A binder for this Phasin family protein from Rhizobiaceae has to cover a long helical surface on which aromatic and methionine side chains lie among charged and polar groups. Burying the former is favourable, whereas burying the latter without partners costs them their hydration. Every structure and change in binding described here was predicted, and none was measured.

The target sequence was: MLNIEEANRKSKEAVDGVLKSYSEVAKSWQAIATETGEFSRKYMQDATSYFEQLMGVRTIEAALELQTNFAKSSYETAVAQTSKLTELYSELGKTLVKPLEAAASQSTSVFTKTTL

The first parent sequence, a two-helix minibinder of 67 residues, was: SREQMRLFERDYRSFLRLASELLSRARDDGDPAAVETVLAQARVARGFFDEAMAFLRVEEALAALSN

Predicted structure:
């Protein structure tokens, strides 16, 4: 009638594959979350320090110098962050595509064989 | 990751304290350009805070589901 033992085995293999792919996705996401959190915290600390220094200045020239330095540091940090996030999002994309490529490759292989 | 959220909330509160002091000073001085600058910077900081917290909350949810 039905081969329930083989269906169970195939289901276990599929579940194991999904769990492996999920773990890789979770790790890739964790890297993005860590990097995003570190960047946001650095901005917060730098902005706080900039505000502290602004409270102490009494001339427009000193305030402009502080603003210029903060803007330059923020720009440099944002450029570095953009480069790093681009790499991390690329790795996440590869991690998400791997199980889909494996599934499509098996289906494509079946189609290829039938063209004989 | 819970530790990162606690540290980030602490840093955000410190930022808000100073932003409030600068805003009060700018209003007392009658300096609307300074008021707008502080408010703009507070909006940027709030955006980064919300974004980082959202990423960390998703990370926690994914970790919980791996069990």
């Amino acid at each position: 009638m039905l081969n329930i033992e083989e269906a169970n085995r195939k289901s276990k293999e599929a579940v194991d594959g999904v769990l492996k792919s999920y773990s890789e996705v979770a790790k890739s996401w964790q890297a993005i979350a860590t990097e995003t959190g570190e960047f946001s915290r650095k901005y917060m600390q730098d902005a706080t320090s900039y505000f502290e220094q602004l409270m102490g200045v009494r001339t427009i020239e000193a305030a402009l110098e502080l603003q210029t330095n903060f803007a330059k540091s923020s720009y440099e940090t944002a450029v570095a962050q953009t480069s790093k996030l681009t790499e991390l999002y690329s790795e996440l994309g590869k991690t998400l595509v791997k199980p889909l490529e494996a599934a499509a490759s098996q289906s494509t292989s079946v189609f290829t064989k039938t063209t004989l | 990751s819970r530790e990162q959220m606690r540290l980030f909330e602490r840093d955000y509160r410190s930022f808000l304290r100073l932003a409030s002091e600068l805003l009060s000073r700018a209003r007392d001085d009658g300096d609307p350009a300074a008021v707008e600058t502080v408010l703009a910077q507070a909006r940027v900081a709030r955006g980064f805070f919300d974004e980082a917290m959202a990423f960390l909350r998703v990370e926690e949810a994914l970790a919980a589901l791996s069990n």

Ala19→Trp, in the binder's first helix, was predicted to weaken binding greatly. Alanine had rested against target Phe51, and the mutant could not be placed reliably, suggesting too little room for an indole.

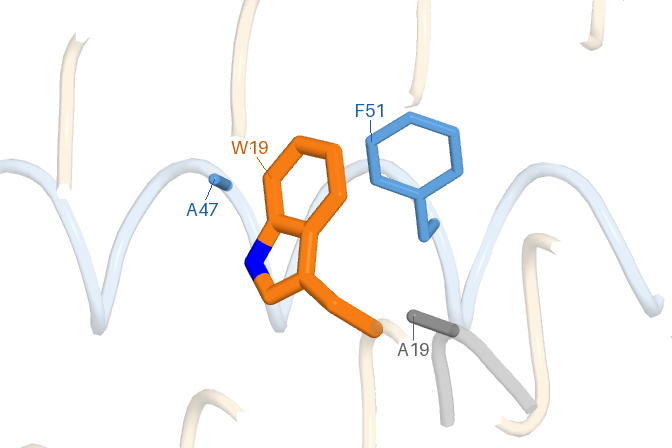
Ala19→Trp is shown beside target Ala47 and Phe51, with the old side chain gray, the new one orange and target residues blue. Throughout, dashed lines are the polar contacts of just the one model drawn; only those that persist from model to model count as bonds in the text.

For Arg10→Leu, in the same helix, the predicted effect was positive. Arginine had lain near target Arg41. Leucine made no lasting contact, so the gain probably came from relieving charge repulsion, although binder Ala52 also gained contact with target Thr36. This mutant became the parent sequence.

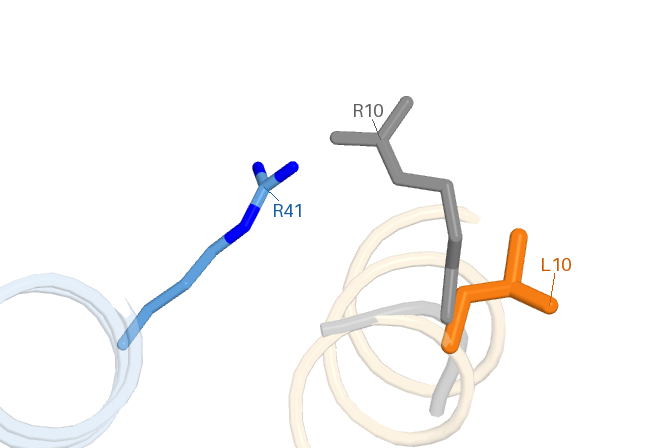
Arg10→Leu is shown with target Arg41.

Phe55→Lys with Glu59→Ala, both in the second helix, was predicted to strengthen binding. Lysine kept much of the ring's packing and the backbone hydrogen bond to target Trp29, while adding hydrogen bonds to target Thr36 and Tyr89, whose hydroxyls suit an amine. Alanine still touched target Gln30 but lost the hydrogen bond to it. Both edits were carried forward, their separate contributions unknown.

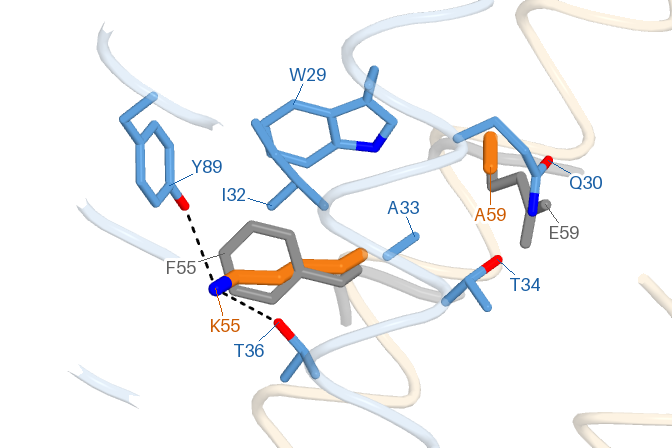
Phe55→Lys and Glu59→Ala are shown with target Trp29, Gln30, Thr36 and Tyr89.

Phe8→Asp and Ser14→Arg, in the first helix, gave a mutant expected to be a stronger binder. Aspartate traded packing against target Ser40, Arg41 and Met44 for a salt bridge to Arg41. Serine had only grazed target Thr48, whereas arginine paired with target Glu52. Complementary charge plausibly explained the joint gain, and both edits entered the parent sequence.

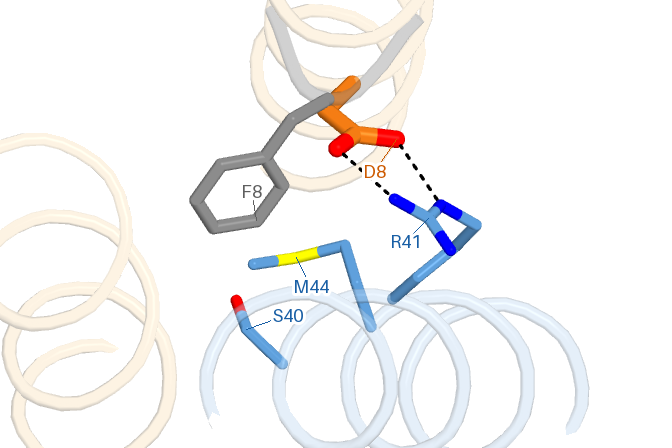
Phe8→Asp is shown with target Ser40, Arg41 and Met44.

The predicted effect of Leu18→Met with Leu62→Val, one in each helix, was strongly negative. Methionine lost contact with target Thr48, the shorter valine lost target Tyr22 and Trp29, and the binder shifted. Either leucine may have helped to seat it.

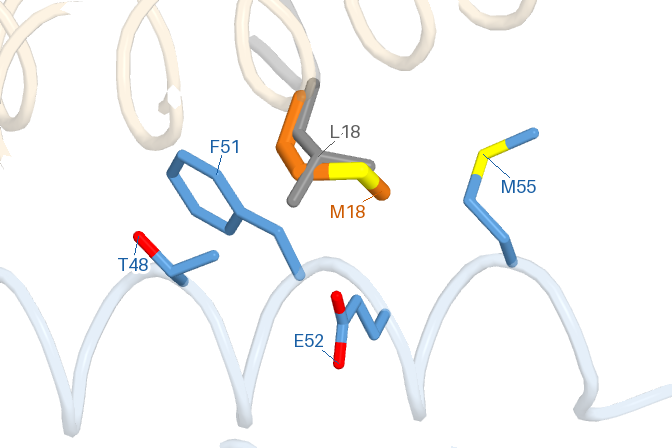
Leu18→Met is shown with target Thr48, Phe51 and Glu52.

Gln4→Arg with Phe15→His was predicted to weaken binding severely, and no dependable complex emerged. Glutamine had touched target Arg41, and phenylalanine had covered target Met44, Ala47 and Phe51. Charge repulsion, a polar ring on a nonpolar patch, or both could have been responsible.

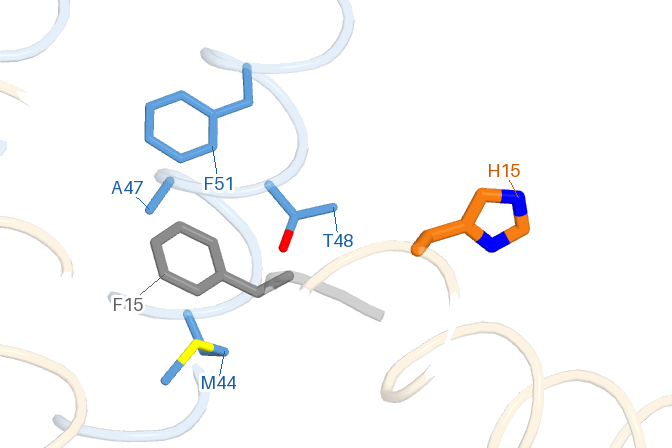
Phe15→His is overlaid on the parent pose beside target Met44, Ala47 and Phe51.

Leu65→Phe, near the binder's C terminus, left predicted binding essentially unchanged. Both side chains touched target Tyr22, and the ring apparently added little.

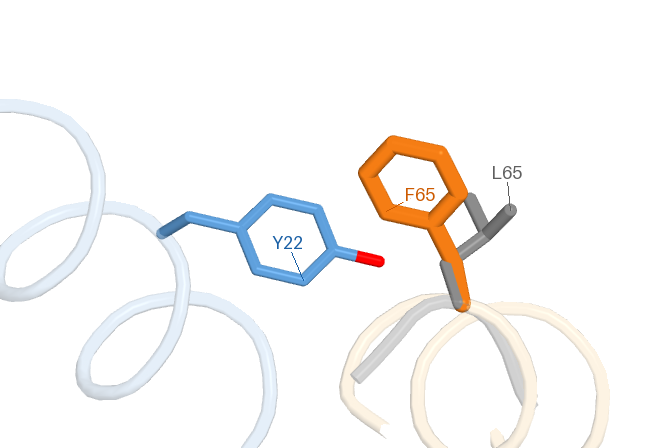
Leu65→Phe is shown with target Tyr22.

The Arg25→Leu mutant was expected to be a much weaker binder. Arginine, late in the first helix, had hydrogen-bonded to the target backbone at Leu54 and Met55. Leucine still lay against that methionine but had no side-chain donor, which probably removed a polar anchor. Binder Glu21 and Gln41 also lost contacts.

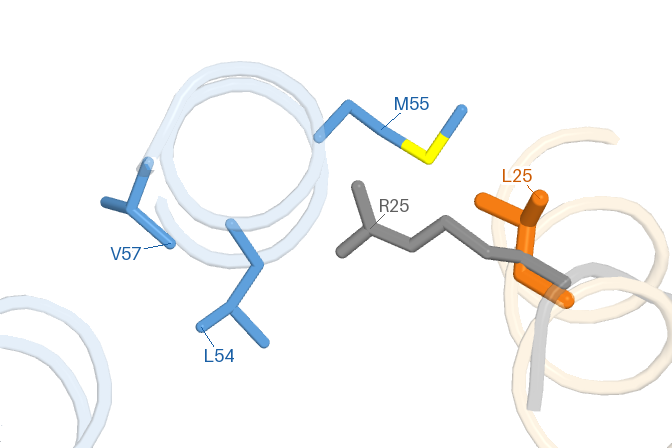
Arg25→Leu is shown with target Leu54, Met55 and Val57.

Combining Phe15→Trp with Gln41→Trp had a large negative predicted effect. Both original residues had touched target Phe51, from different helices, and glutamine had hydrogen-bonded to target Tyr50. The mutant's placement was uncertain, perhaps because of crowding, and this pair alone could not identify the edit responsible.

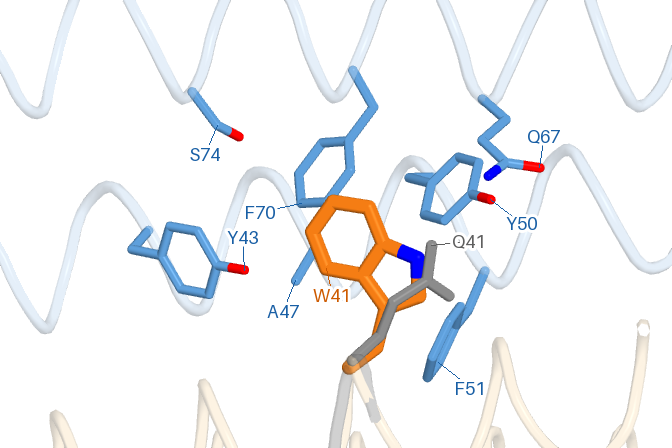
Gln41→Trp is overlaid on the parent pose beside target Tyr50, Phe51 and Phe70.

Phe49→Leu, in the second helix, was predicted to weaken binding sharply, leaving no well-defined complex. The ring had only brushed target Ser40 and Met44, so its contacts did not explain the loss. It may have supported the binder's own fold.

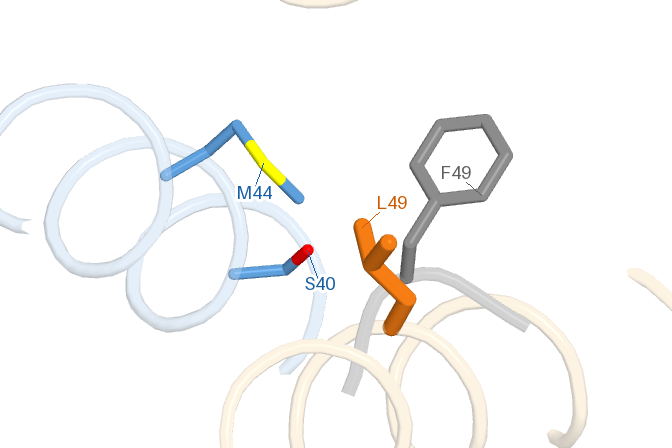
Phe49→Leu is overlaid on the parent pose beside target Ser40 and Met44.

With Leu18→Lys and Lys55→Ala, a far weaker binder was expected. The new lysine formed a salt bridge with target Glu52, but brought charge close to the nonpolar target Phe51. Alanine gave up the hydrogen bonds to target Thr36 and Tyr89. Either cost might have outweighed the new ion pair.

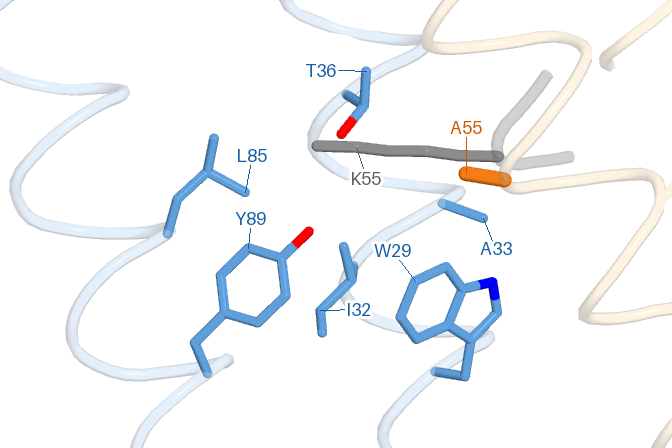
Lys55→Ala is shown with target Trp29, Thr36 and Tyr89.

The predicted effect of Leu65→Ala was neutral. Even alanine touched target Tyr22, and, taken with the phenylalanine mutant, this suggested that size mattered little at this edge of the interface.

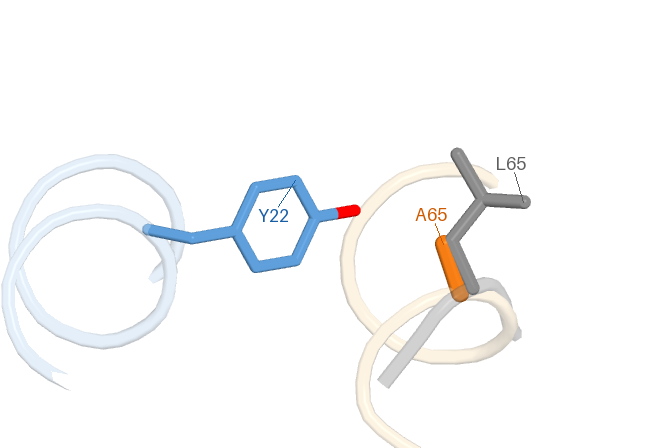
Leu65→Ala is shown with target Tyr22.

Val58→Tyr, in the second helix, was expected to bind about as well as the parent sequence. Tyrosine lay against target Trp29, as valine had, and its extra bulk found no new partner.

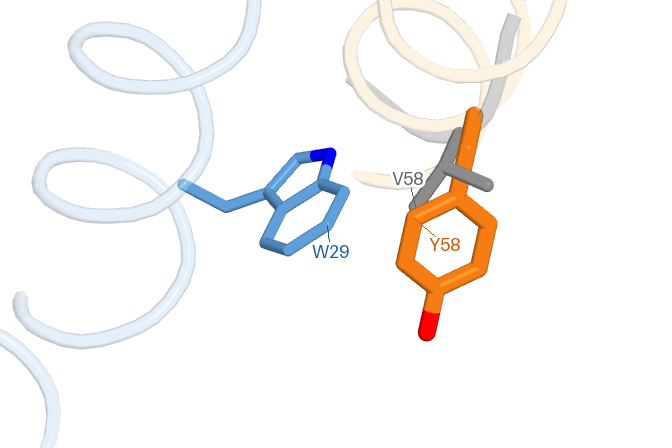
Val58→Tyr is shown with target Trp29.

Tyr12→Phe with Gln41→Leu was predicted to weaken binding markedly. Phenylalanine stayed against target Met44, while leucine lost the hydrogen bond to target Tyr50 and reached target Phe70. Farther away, binder Leu62 parted from target Tyr22. Both edits removed polar groups, but the local contacts did not clearly account for so large a loss.

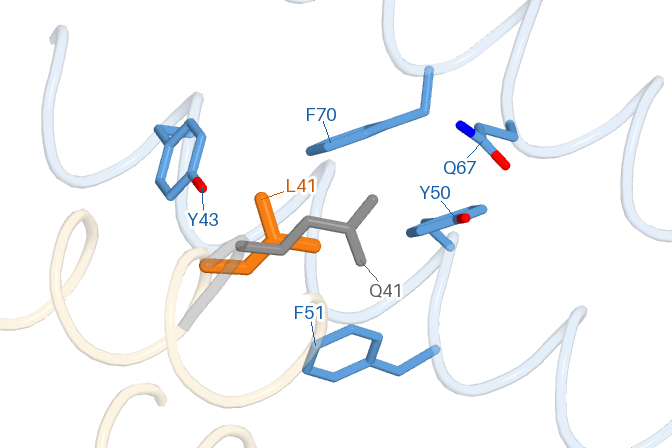
Gln41→Leu is shown with target Tyr50, Phe51 and Phe70.

Gln41→Trp alone made no appreciable difference to predicted binding. The indole lost the hydrogen bond to target Tyr50, but formed one to target Gln67 and added packing against target Phe70 and Ala71, perhaps in compensation. This tolerance implicated Phe15→Trp, alone or through the pairing, in the earlier double-tryptophan result.

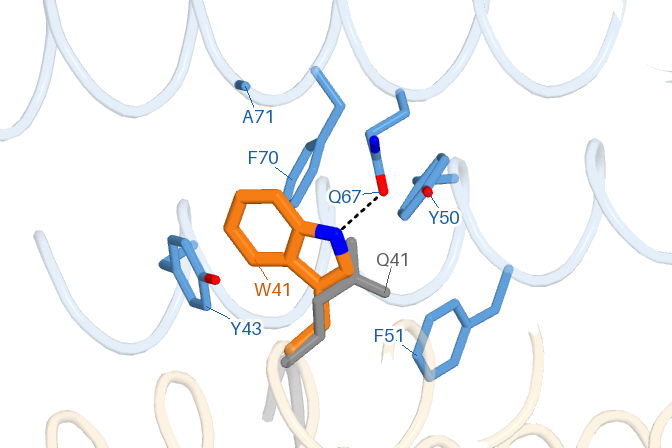
Gln41→Trp is shown with target Tyr50, Gln67, Phe70 and Ala71.

For Asp8→Val with Phe48→Ala, the predicted effect was strongly negative, and the binder could not be positioned with confidence. The edits removed both the carboxylate paired with target Arg41 and a second-helix ring that had lain against target Phe39 and Tyr43.

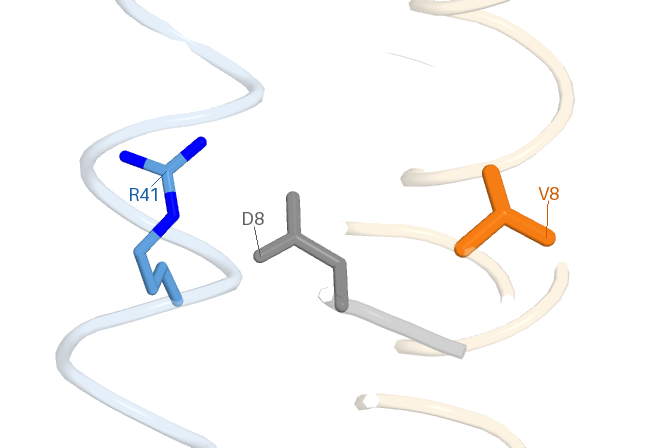
Asp8→Val is overlaid on the parent pose beside target Arg41.

By itself, Asp8→Val was predicted to leave binding about the same. Valine replaced the salt bridge with packing against target Gly37 and Arg41, and binder Gln4 found the backbone of target Thr34. The bridge thus seemed replaceable, making the missing binder Phe48 ring the likelier cause of the preceding loss.

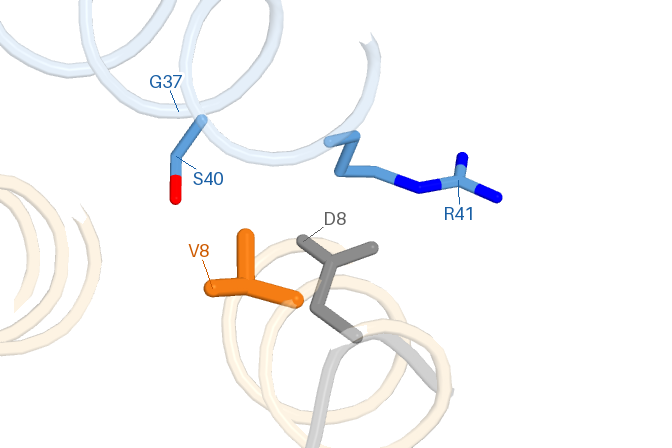
Asp8→Val is shown with target Gly37, Ser40 and Arg41.

Gln41→Thr with Lys55→Ala was expected to give a weaker binder. Threonine touched target Phe51 and Phe70 but not Tyr50. Alanine kept the backbone hydrogen bond to target Trp29 while losing those to target Thr36 and Tyr89. Both mutants containing this alanine fared worse, which suggested a role for the lysine without isolating it.

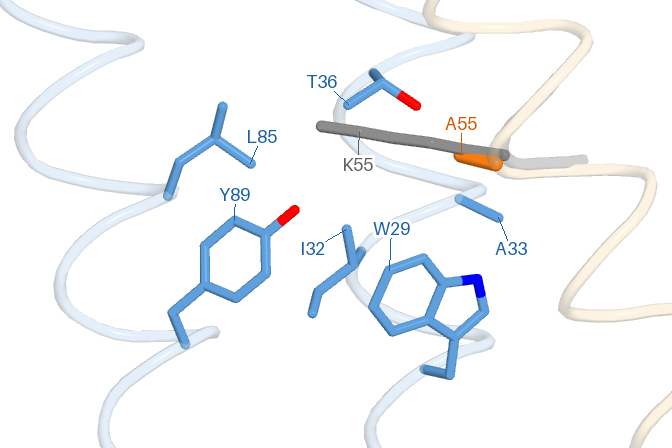
Lys55→Ala is shown with target Trp29, Ala33, Thr36 and Tyr89.

The highest-ranked design combined Phe8→Asp, Arg10→Leu, Ser14→Arg, Phe55→Lys and Glu59→Ala. Its interface was modelled with confidence, and it was expected to be a much stronger binder than the starting design.

Its sequence was: SREQMRLDELDYRRFLRLASELLSRARDDGDPAAVETVLAQARVARGFFDEAMAKLRVAEALAALSN

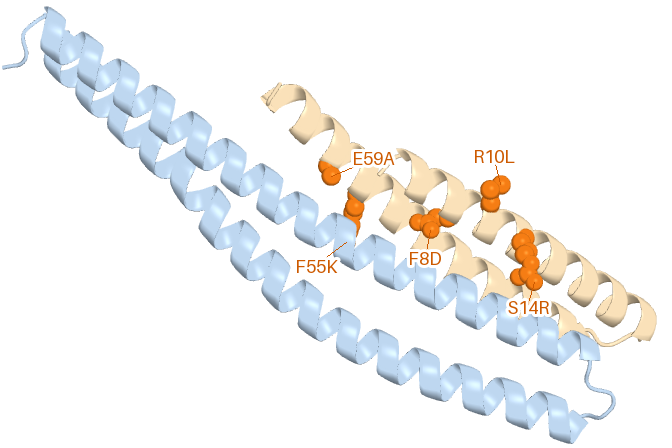
The final complex is shown with the target pale blue, the binder pale orange and side chains differing from the start as orange spheres.

Overall, the predictions favoured a closely fitted nonpolar centre: binder Phe15 and a small residue at position 19 against target Phe51, and binder Phe48 against target Phe39 and Tyr43. They also favoured keeping binder Phe49 and, on the evidence of paired edits only, the leucines at 18 and 62. Around this centre, the preferred binder had Arg25 bonded to the target backbone, Lys55 reaching target Thr36 and Tyr89, and Arg14 opposite target Glu52. Binder positions 58 and 65 tolerated changes in size, position 8 took aspartate or valine, and position 41 took glutamine or tryptophan, both hydrogen-bond donors. The predictions argued against positive charge near target Arg41, extra bulk at binder positions 15 and 19, and trimming the central aromatic rings or the long polar side chains that flanked them.